Substitutions in a minibinder against a Chitinophagaceae response regulator

The target is a response regulator from Chitinophagaceae.

Target sequence: MNRILIVDDNTDILWVVEIILKRYGFEVMTTLKGEEVLSKTKSFAPQLILLDVFLSGVDGIDVCNTLKSNPITKDIPVIMISAHTNFKEIKKFCKADDFMAKPFDANELVRKIKHYIGTPVKD

Starting binder sequence: ESLEELLERLAEEDDDEKVAKIIIQIIKELAKKGLEIIAEFFKELAKEFAEGGLDKEEIKELLRSAVEHVERRRKQ

Predicted starting complex, target first:
């Protein structure tokens, strides 16, 4: 179990996170577009989704809640990523499994992922 | 000195201490350009390289890829 979908409209974050996770043995798919998340989740079948709260064109919280209401995708862990640190307020409206603040380092990112899906399968 | 010039020097350099110094210069240039996310990532990689946990050819490839990413993004 090693597939991660990363959703963020910042291409520098996508590039860095993809590199980090691939170095730790994860398989990664990325998208800039919140409207693609449901379809890519169904086709890529990720074991975990990293999802930015603030996306261009859509609200990341709405994307998360859509994933959690869909029988096919509701059991996939979703970690929301946000530059805002007031997660108590976001939790009132978001059904995500966990939250992580920007900025974060590679160790923090990998530790949170391993908590939900364990160590990646080699190759 | 530009990122392209630094990458050219890095590609030809084989001495670990000189490689480390060029990496630091690239990181400083990335930070000056407001590319802090990428610069911070490479600061962590530079520490790993200095501790012997990262192959110098791997970090050279990552730096080349990062500069290509930055240049592609800048042209858009």
């Amino acid at each position: 179990m090693n597939r991660i979908l990363i959703v963020d409209d910042n291409t520098d974050i996508l590039w860095v996170v993809e590199i980090i996770l691939k170095r730790y043995g994860f398989e990664v798919m990325t998208t800039l577009k919140g409207e693609e998340v449901l379809s890519k989740t169904k086709s890529f079948a990720p074991q975990l989704i990293l999802l930015d709260v603030f996306l261009s064109g859509v609200d990341g919280i709405d994307v998360c809640n859509t994933l959690k209401s869909n029988p096919i995708t509701k059991d996939i862990p979703v970690i929301m990523i946000s530059a805002h640190t007031n997660f108590k307020e976001i939790k009132k409206f978001c059904k995500a499994d966990d939250f992580m603040a920007k900025p974060f380092d590679a160790n923090e990112l990998v530790r949170k992922i391993k908590h939900y899906i364990g160590t990646p399968v080699k190759d | 000195e530009s990122l392209e010039e630094l990458l050219e020097r890095l590609a030809e350099e084989d001495d670990d201490e000189k490689v480390a110094k060029i990496i630091i210069q690239i990181i400083k240039e990335l930070a000056k350009k407001g590319l802090e996310i990428i610069a911070e990532f490479f600061k962590e990689l530079a520490k790993e390289f200095a501790e012997g946990g990262l192959d110098k050819e791997e970090i050279k490839e990552l730096l080349r890829s990062a500069v290509e990413h930055v240049e592609r993004r800048r042209k858009q």

All structures and binding outcomes described here are computed predictions, and none comes from an experiment.

The first step changes the binder's isoleucine 38 to tryptophan. The isoleucine sits in helix 3 and rests against the target's Asp12. The substitution is predicted to weaken binding greatly, and the starting design remains the baseline. The variant has no reliable modelled placement on the target, possibly because an indole ring is too bulky for this site.

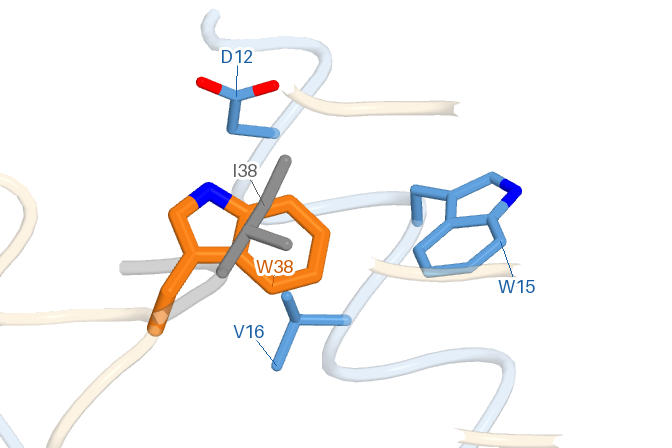
Isoleucine 38 to tryptophan, with the old side chain in gray, the new one in orange and the target's Asp12, Trp15 and Val16 in blue. The close-ups each come from a single predicted structure, whose polar contacts are dashed; only those that persist from model to model count as bonds in the text.

Next comes alanine 66 to phenylalanine, in binder helix 4, where the alanine's methyl group lies against the target's Trp15. The variant scores far below the baseline and is dropped. Its bound arrangement is uncertain, but a small side chain probably lets the helix approach Trp15 more closely than a ring can.

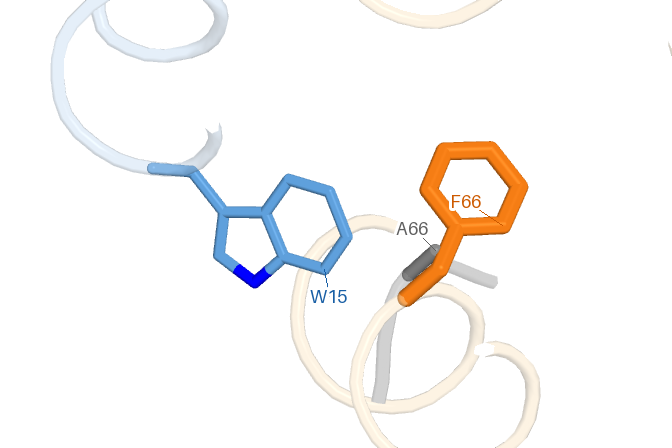
Alanine 66 to phenylalanine, beside the target's Trp15.

The third step pairs phenylalanine 41 to glutamate with leucine 54 to methionine. The binder's Phe41, in helix 3, contacts the target's Trp15, Val16, Ile19 and Ile20, while its loop residue Leu54 only grazes the target's Arg23. Predicted binding diminishes sharply, and neither substitution is kept. No dependable complex emerges. Burying a carboxylate among nonpolar side chains is the likelier cause, although the two changes are not tested separately.

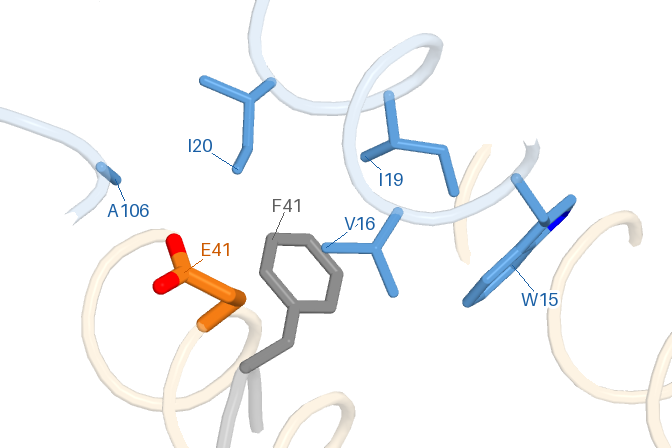
Phenylalanine 41 to glutamate, with the target's Trp15, Val16, Ile19, Ile20 and Ala106.

Another pair follows, glutamate 48 to lysine and histidine 69 to serine. Glu48, in binder helix 3, forms a salt bridge with the target's Arg23. His69, in binder helix 4, touches the target's Thr11, Asp12 and Trp15 and hydrogen-bonds to Asp12. The pair scores far below the baseline and is discarded. The variant cannot be placed with confidence. Lysine could repel Arg23 and serine could leave a gap where the ring was, so either may be responsible.

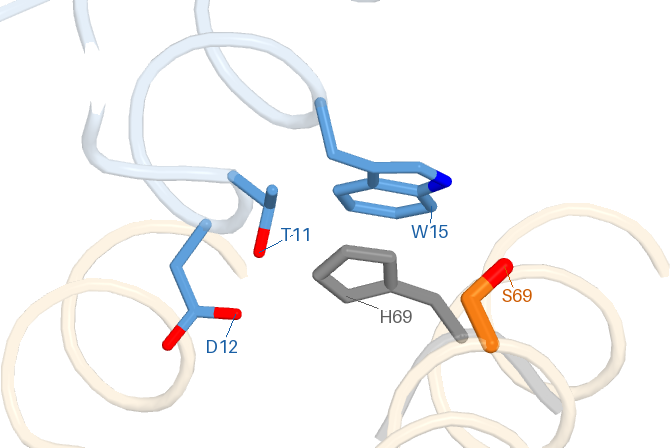
Histidine 69 to serine near the target's Thr11, Asp12 and Trp15, with the variant overlaid on the earlier design's pose.

The fifth step is leucine 35 to phenylalanine, at a binder loop position that just brushes the target's Asp12. It is predicted to strengthen binding, and the variant becomes the baseline. Phenylalanine makes the same marginal contact, so the contacts do not explain the gain.

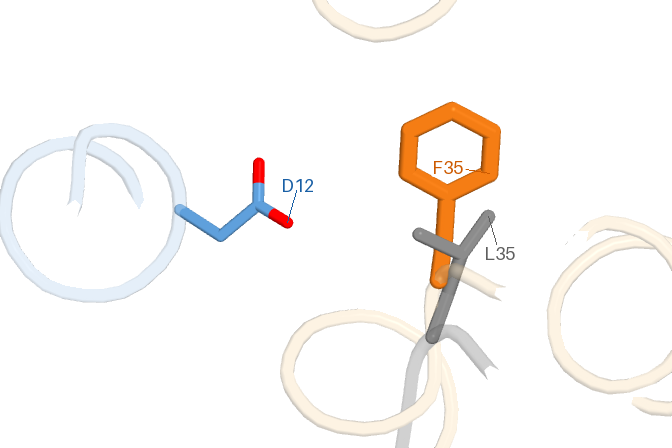
Leucine 35 to phenylalanine, near the target's Asp12.

On this baseline, the binder's His69 lies against the target's Thr11 and Trp15 and hydrogen-bonds to Asp12. Changing histidine 69 to tyrosine gives a design that scores above the baseline, and Tyr69 is carried forward with Phe35. The tyrosine hydrogen-bonds to the target's Thr11 and Asp12, including their backbone, and rests against Asp12 and Trp15. The binder's Arg73 also gains a hydrogen bond to the target's Thr11. A longer aromatic side chain with a hydroxyl tip seems to suit a spot where polar groups adjoin a tryptophan.

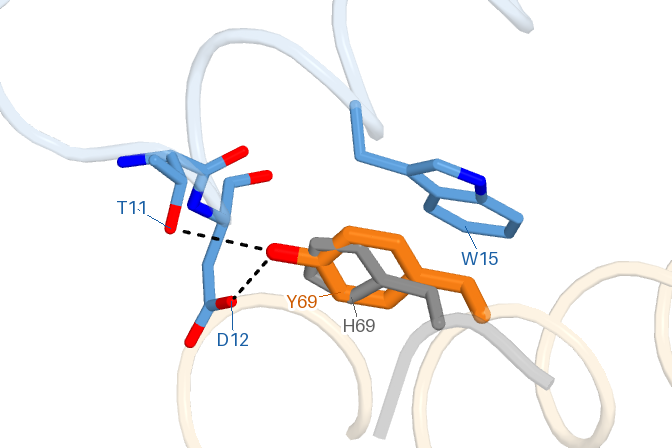
Histidine 69 to tyrosine, with the target's Thr11, Asp12 and Trp15.

The seventh step changes alanine 66 to histidine, again replacing the methyl group that meets the target's Trp15. Binding is predicted to weaken greatly, so alanine stays. No trustworthy bound structure results. A polar ring and a nonpolar ring fare alike here, which points to size as the difficulty.

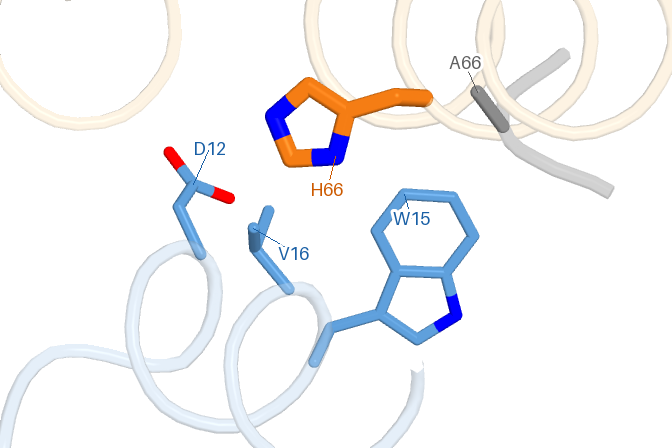
Alanine 66 to histidine, with the target's Asp12, Trp15 and Val16.

Leucine 62 to methionine alters a residue in binder helix 4 that touches the target's Ile19 in the starting design and its Arg23 in the baseline. The variant scores about level with the baseline, and leucine is retained. Methionine also lies against Arg23, suggesting that another nonpolar side chain of similar size can do the same job.

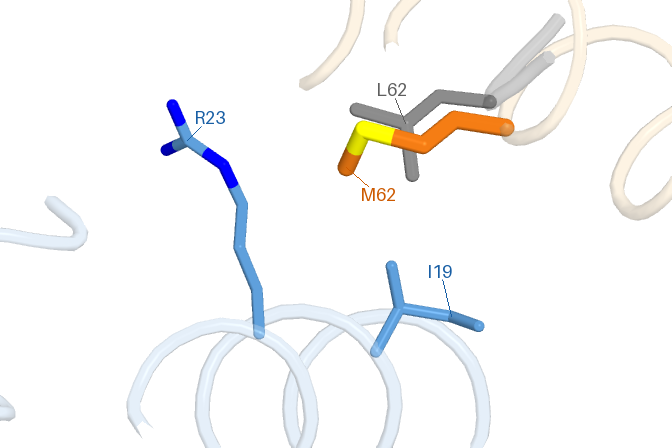
Leucine 62 to methionine, beside the target's Ile19 and Arg23.

The ninth step changes isoleucine 37 to methionine in binder helix 3, where the isoleucine contacts the target's Asp12 and Ile13. This is predicted to diminish binding and is not adopted. Methionine keeps Ile13 but loses Asp12, and the binder's Ile38 shifts from the target's Asp12 to Val16. The binder's Glu44 gains a hydrogen bond to the backbone of the target's Ala106 while nearing the like-charged Asp105. The branched isoleucine may seat this part of the helix better than a flexible chain does.

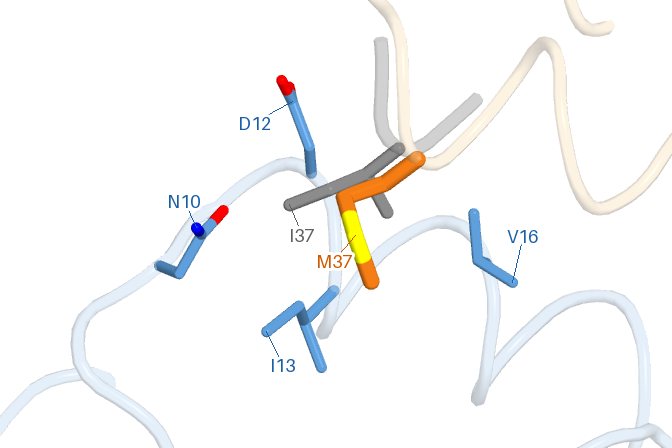
Isoleucine 37 to methionine, with the target's Asn10, Asp12, Ile13 and Val16.

Isoleucine 38 to methionine is then combined with tyrosine 69 to lysine. Both original residues touch the target's Asp12 and Trp15, and the tyrosine adds its hydrogen bonds to Thr11 and Asp12. The combination scores far below the baseline and is set aside. Its position on the target is unresolved. Losing the tyrosine's ring and hydroxyl is a plausible cause, but the methionine may contribute too.

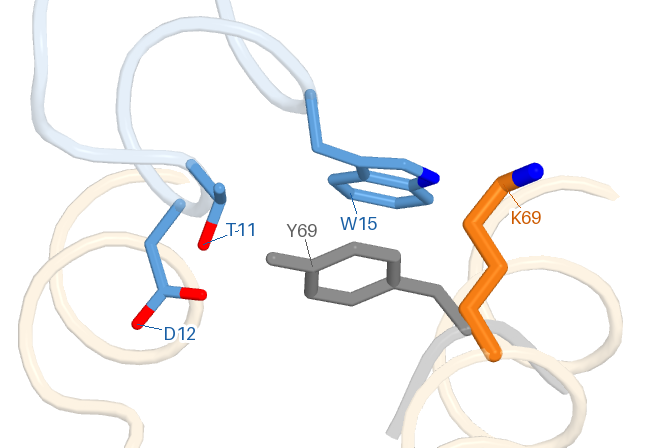
Tyrosine 69 to lysine near the target's Thr11, Asp12 and Trp15, with the variant superimposed on the earlier design's pose.

The eleventh step, leucine 62 to lysine, replaces the side chain lying along the target's Arg23. It is predicted to weaken binding severely, and the baseline stands. There is no reliable complex to inspect, but lysine would trade nonpolar packing for a positive charge beside a positive target residue.

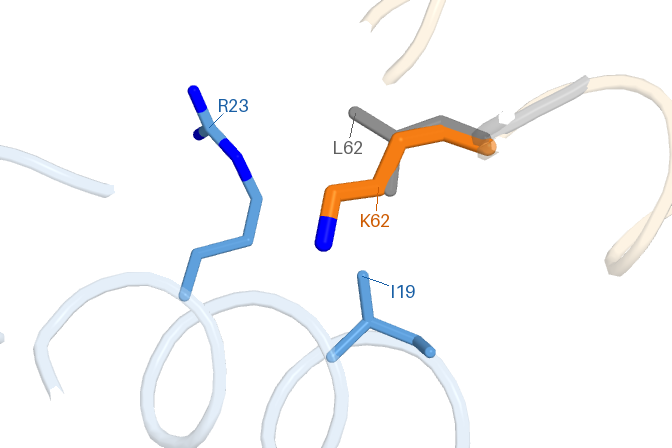
Leucine 62 to lysine near the target's Ile19 and Arg23, with the variant overlaid on the earlier design's pose.

Leucine 62 to arginine changes that same contact with the target's Arg23. The design scores far below the baseline and is dropped. Its binding geometry is also uncertain. Charge repulsion and the loss of a nonpolar side chain both fit the result, and the lysine and arginine variants cannot distinguish them.

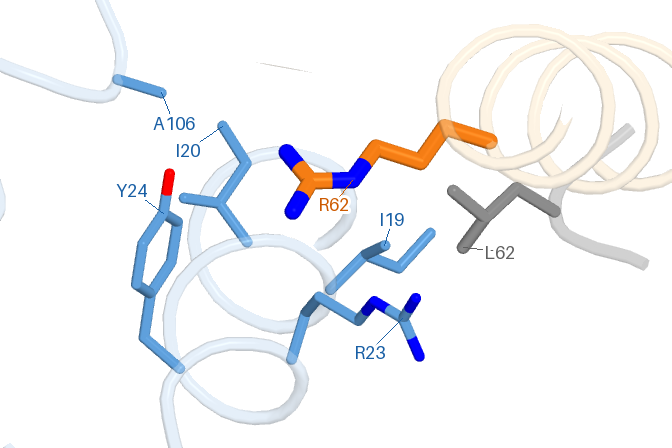
Leucine 62 to arginine, with the target's Ile19, Ile20, Arg23, Tyr24 and Ala106.

The thirteenth step is tyrosine 69 to arginine, where the tyrosine hydrogen-bonds to the target's Thr11 and Asp12 and leans on Asp12 and Trp15. Predicted binding diminishes, so tyrosine stays. Arginine forms a salt bridge with Asp12, hydrogen-bonds to Thr11 and still touches Trp15. Elsewhere, the binder's Arg73 loses its hydrogen bond to the target's Thr11, and the binder's Glu44 approaches the target's Asp105. The new charge pair apparently cannot replace the fit of the aromatic ring, perhaps because Arg73 already pairs with that aspartate.

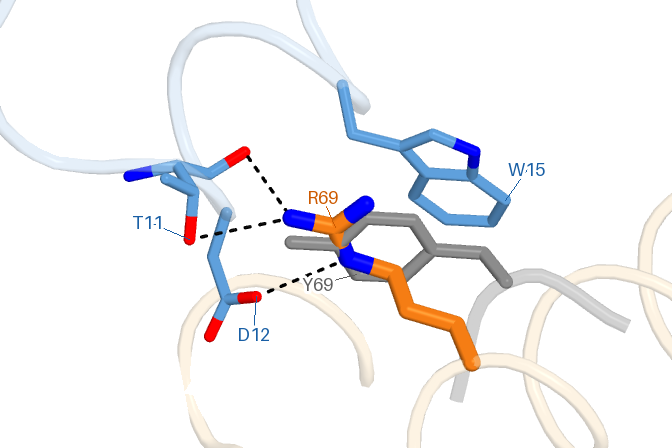
Tyrosine 69 to arginine, with the target's Thr11, Asp12 and Trp15.

Phenylalanine 35 to glutamine revisits the binder loop residue that skims the target's Asp12. The variant scores below the baseline and is not kept. Glutamine's contact is just as faint, but the binder's Ile38 loses contact with the target's Asp12, and the binder's Arg73 loses its hydrogen bond to the target's Thr11. Since phenylalanine outscores both leucine and glutamine, its ring may help indirectly by steadying nearby parts of the binder.

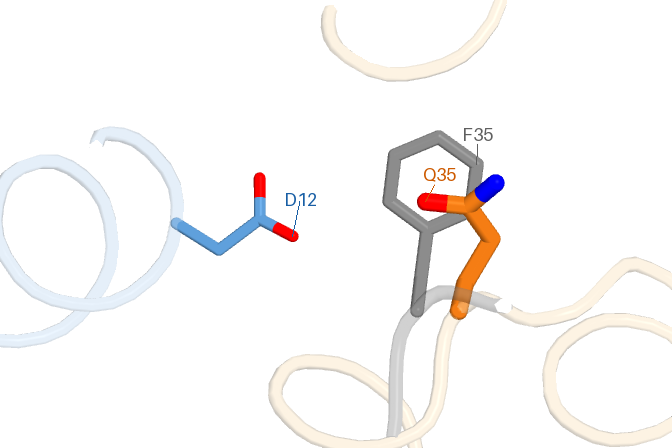
Phenylalanine 35 to glutamine, near the target's Asp12.

The fifteenth step makes two substitutions in binder helix 3, isoleucine 38 to valine and phenylalanine 41 to leucine. In the baseline, the isoleucine touches the target's Asp12 and Trp15, and the phenylalanine covers Val16, Ile19 and Ile20. Together they are predicted to boost binding, and both join Phe35 and Tyr69 in the new baseline.

Valine keeps only the Trp15 contact, while leucine covers the same nonpolar patch as before. The binder's Ile37 now reaches the target's Val16, and the binder's Glu44 hydrogen-bonds to the backbone of the target's Ala106, close to Asp105. The binder's Tyr69 and Arg73 each lose a hydrogen bond to the target's Thr11. Smaller nonpolar side chains may let the helix settle more snugly, though neither substitution can be credited alone. The same Glu44 contacts accompany the lower-scoring Met37 variant, so they are unlikely to explain the gain by themselves.

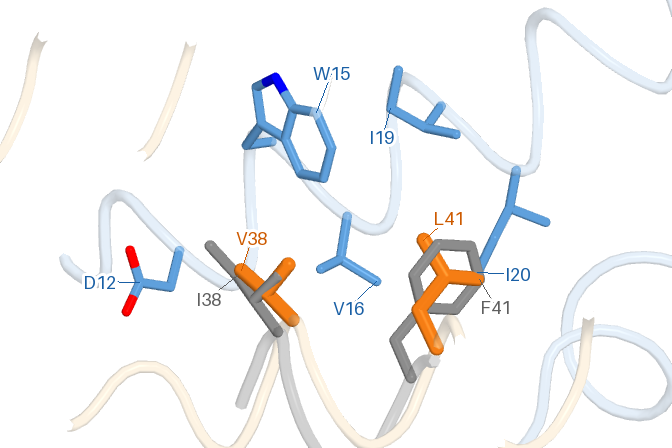
Phenylalanine 41 to leucine and isoleucine 38 to valine, with the target's Asp12, Trp15, Val16, Ile19 and Ile20.

Leucine 54 to isoleucine follows, at the binder loop position on the fringe of the target's Arg23. Predicted binding is essentially unchanged, and the baseline keeps leucine. Isoleucine is equally peripheral, which may be why the swap is tolerated, although the binder's Leu62 loses its contact with the target's Arg23.

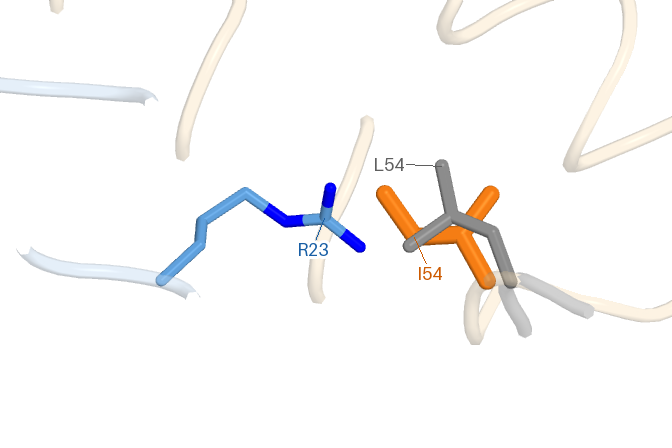
Leucine 54 to isoleucine, near the target's Arg23.

The seventeenth step changes arginine 73 to lysine in binder helix 4. The arginine touches the target's Thr11 and forms a salt bridge with Asp12. The variant scores on a par with the baseline and is not carried forward. Lysine preserves the salt bridge and hydrogen-bonds to Thr11, while the binder's Tyr69 loses its packing against that threonine. Either positive side chain seems able to serve here.

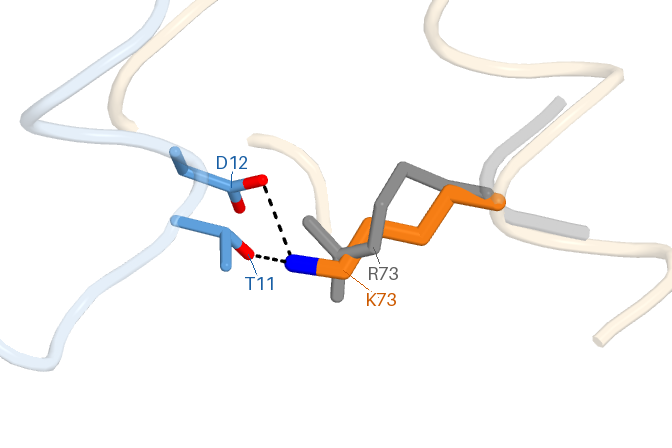
Arginine 73 to lysine, with the target's Thr11 and Asp12.

Leucine 62 to glutamine puts a neutral polar side chain where the leucine meets the target's Arg23. It is predicted to diminish binding greatly, and leucine remains. Glutamine makes only glancing contact with the target's Ile19, and the salt bridge between the binder's Glu58 and the target's Arg23 disappears. Charge repulsion alone therefore cannot account for this position. With methionine tolerated and lysine, arginine and glutamine all costly, the likely requirement is nonpolar character.

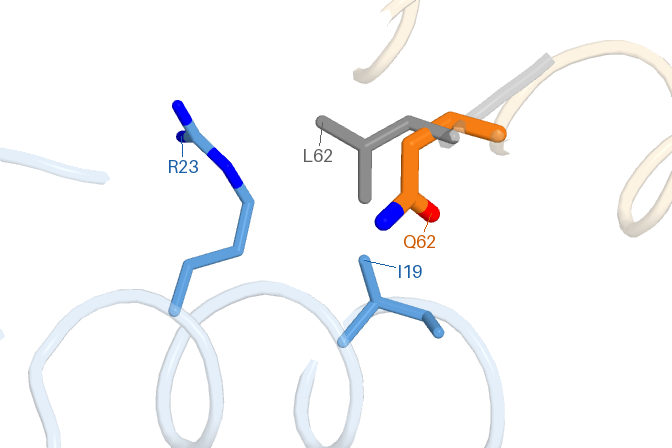
Leucine 62 to glutamine, beside the target's Ile19 and Arg23.

The nineteenth step is lysine 47 to arginine, at a position in binder helix 3 that has no persistent contact with the target. The design scores about the same as the baseline, which is retained. Arginine finds no lasting partner either, as might be expected of a conservative change outside the contact surface.

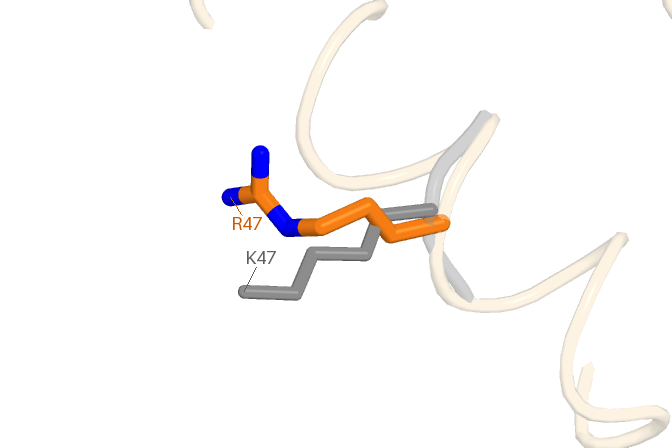
Lysine 47 to arginine, with no target residue near enough to be drawn.

The best design overall carries leucine 35 to phenylalanine, isoleucine 38 to valine, phenylalanine 41 to leucine and histidine 69 to tyrosine. It scores far above the starting design, and its interface is predicted with confidence.

Final binder sequence: ESLEELLERLAEEDDDEKVAKIIIQIIKELAKKGFEIVAELFKELAKEFAEGGLDKEEIKELLRSAVEYVERRRKQ

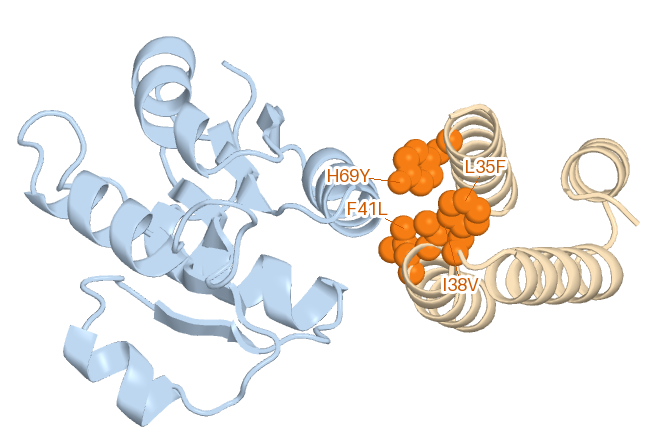
The whole final complex, with the target in pale blue, the binder in pale orange and the side chains that differ from the start as orange spheres.

For this target, the predictions favor a binder that lays helices 3 and 4 over the nonpolar surface formed by the target's Ile13, Trp15, Val16, Ile19 and Ile20. On the binder, that means isoleucine over methionine at position 37, and modest aliphatic side chains at 38 and 41, where valine and leucine are supported as a pair. The binder's Val38, Phe42, Ala66 and Tyr69 gather around the target's Trp15, and position 66 appears to need a small residue. Phe42 is never varied, so its role rests on contacts alone.

At the target's Thr11 and Asp12, the predictions favor tyrosine at binder position 69, combining ring packing with hydrogen bonds, and accept arginine or lysine at 73. Phenylalanine is preferred at binder position 35 despite its slight contact. Around the target's Arg23, the best design has salt bridges from its own Glu48 and Glu58 and nonpolar contacts from Leu45 and Leu62, with methionine an acceptable alternative at 62. Conservative changes at binder positions 47 and 54 make little predicted difference.

The predictions most clearly disfavor tryptophan at binder position 38, rings at 66, and polar or positive side chains at 62, with smaller penalties for glutamine at 35, methionine at 37 and arginine at 69. Glutamate at 41, lysine at 48, and serine or lysine at 69 also look unfavorable, although each is seen only alongside a second substitution.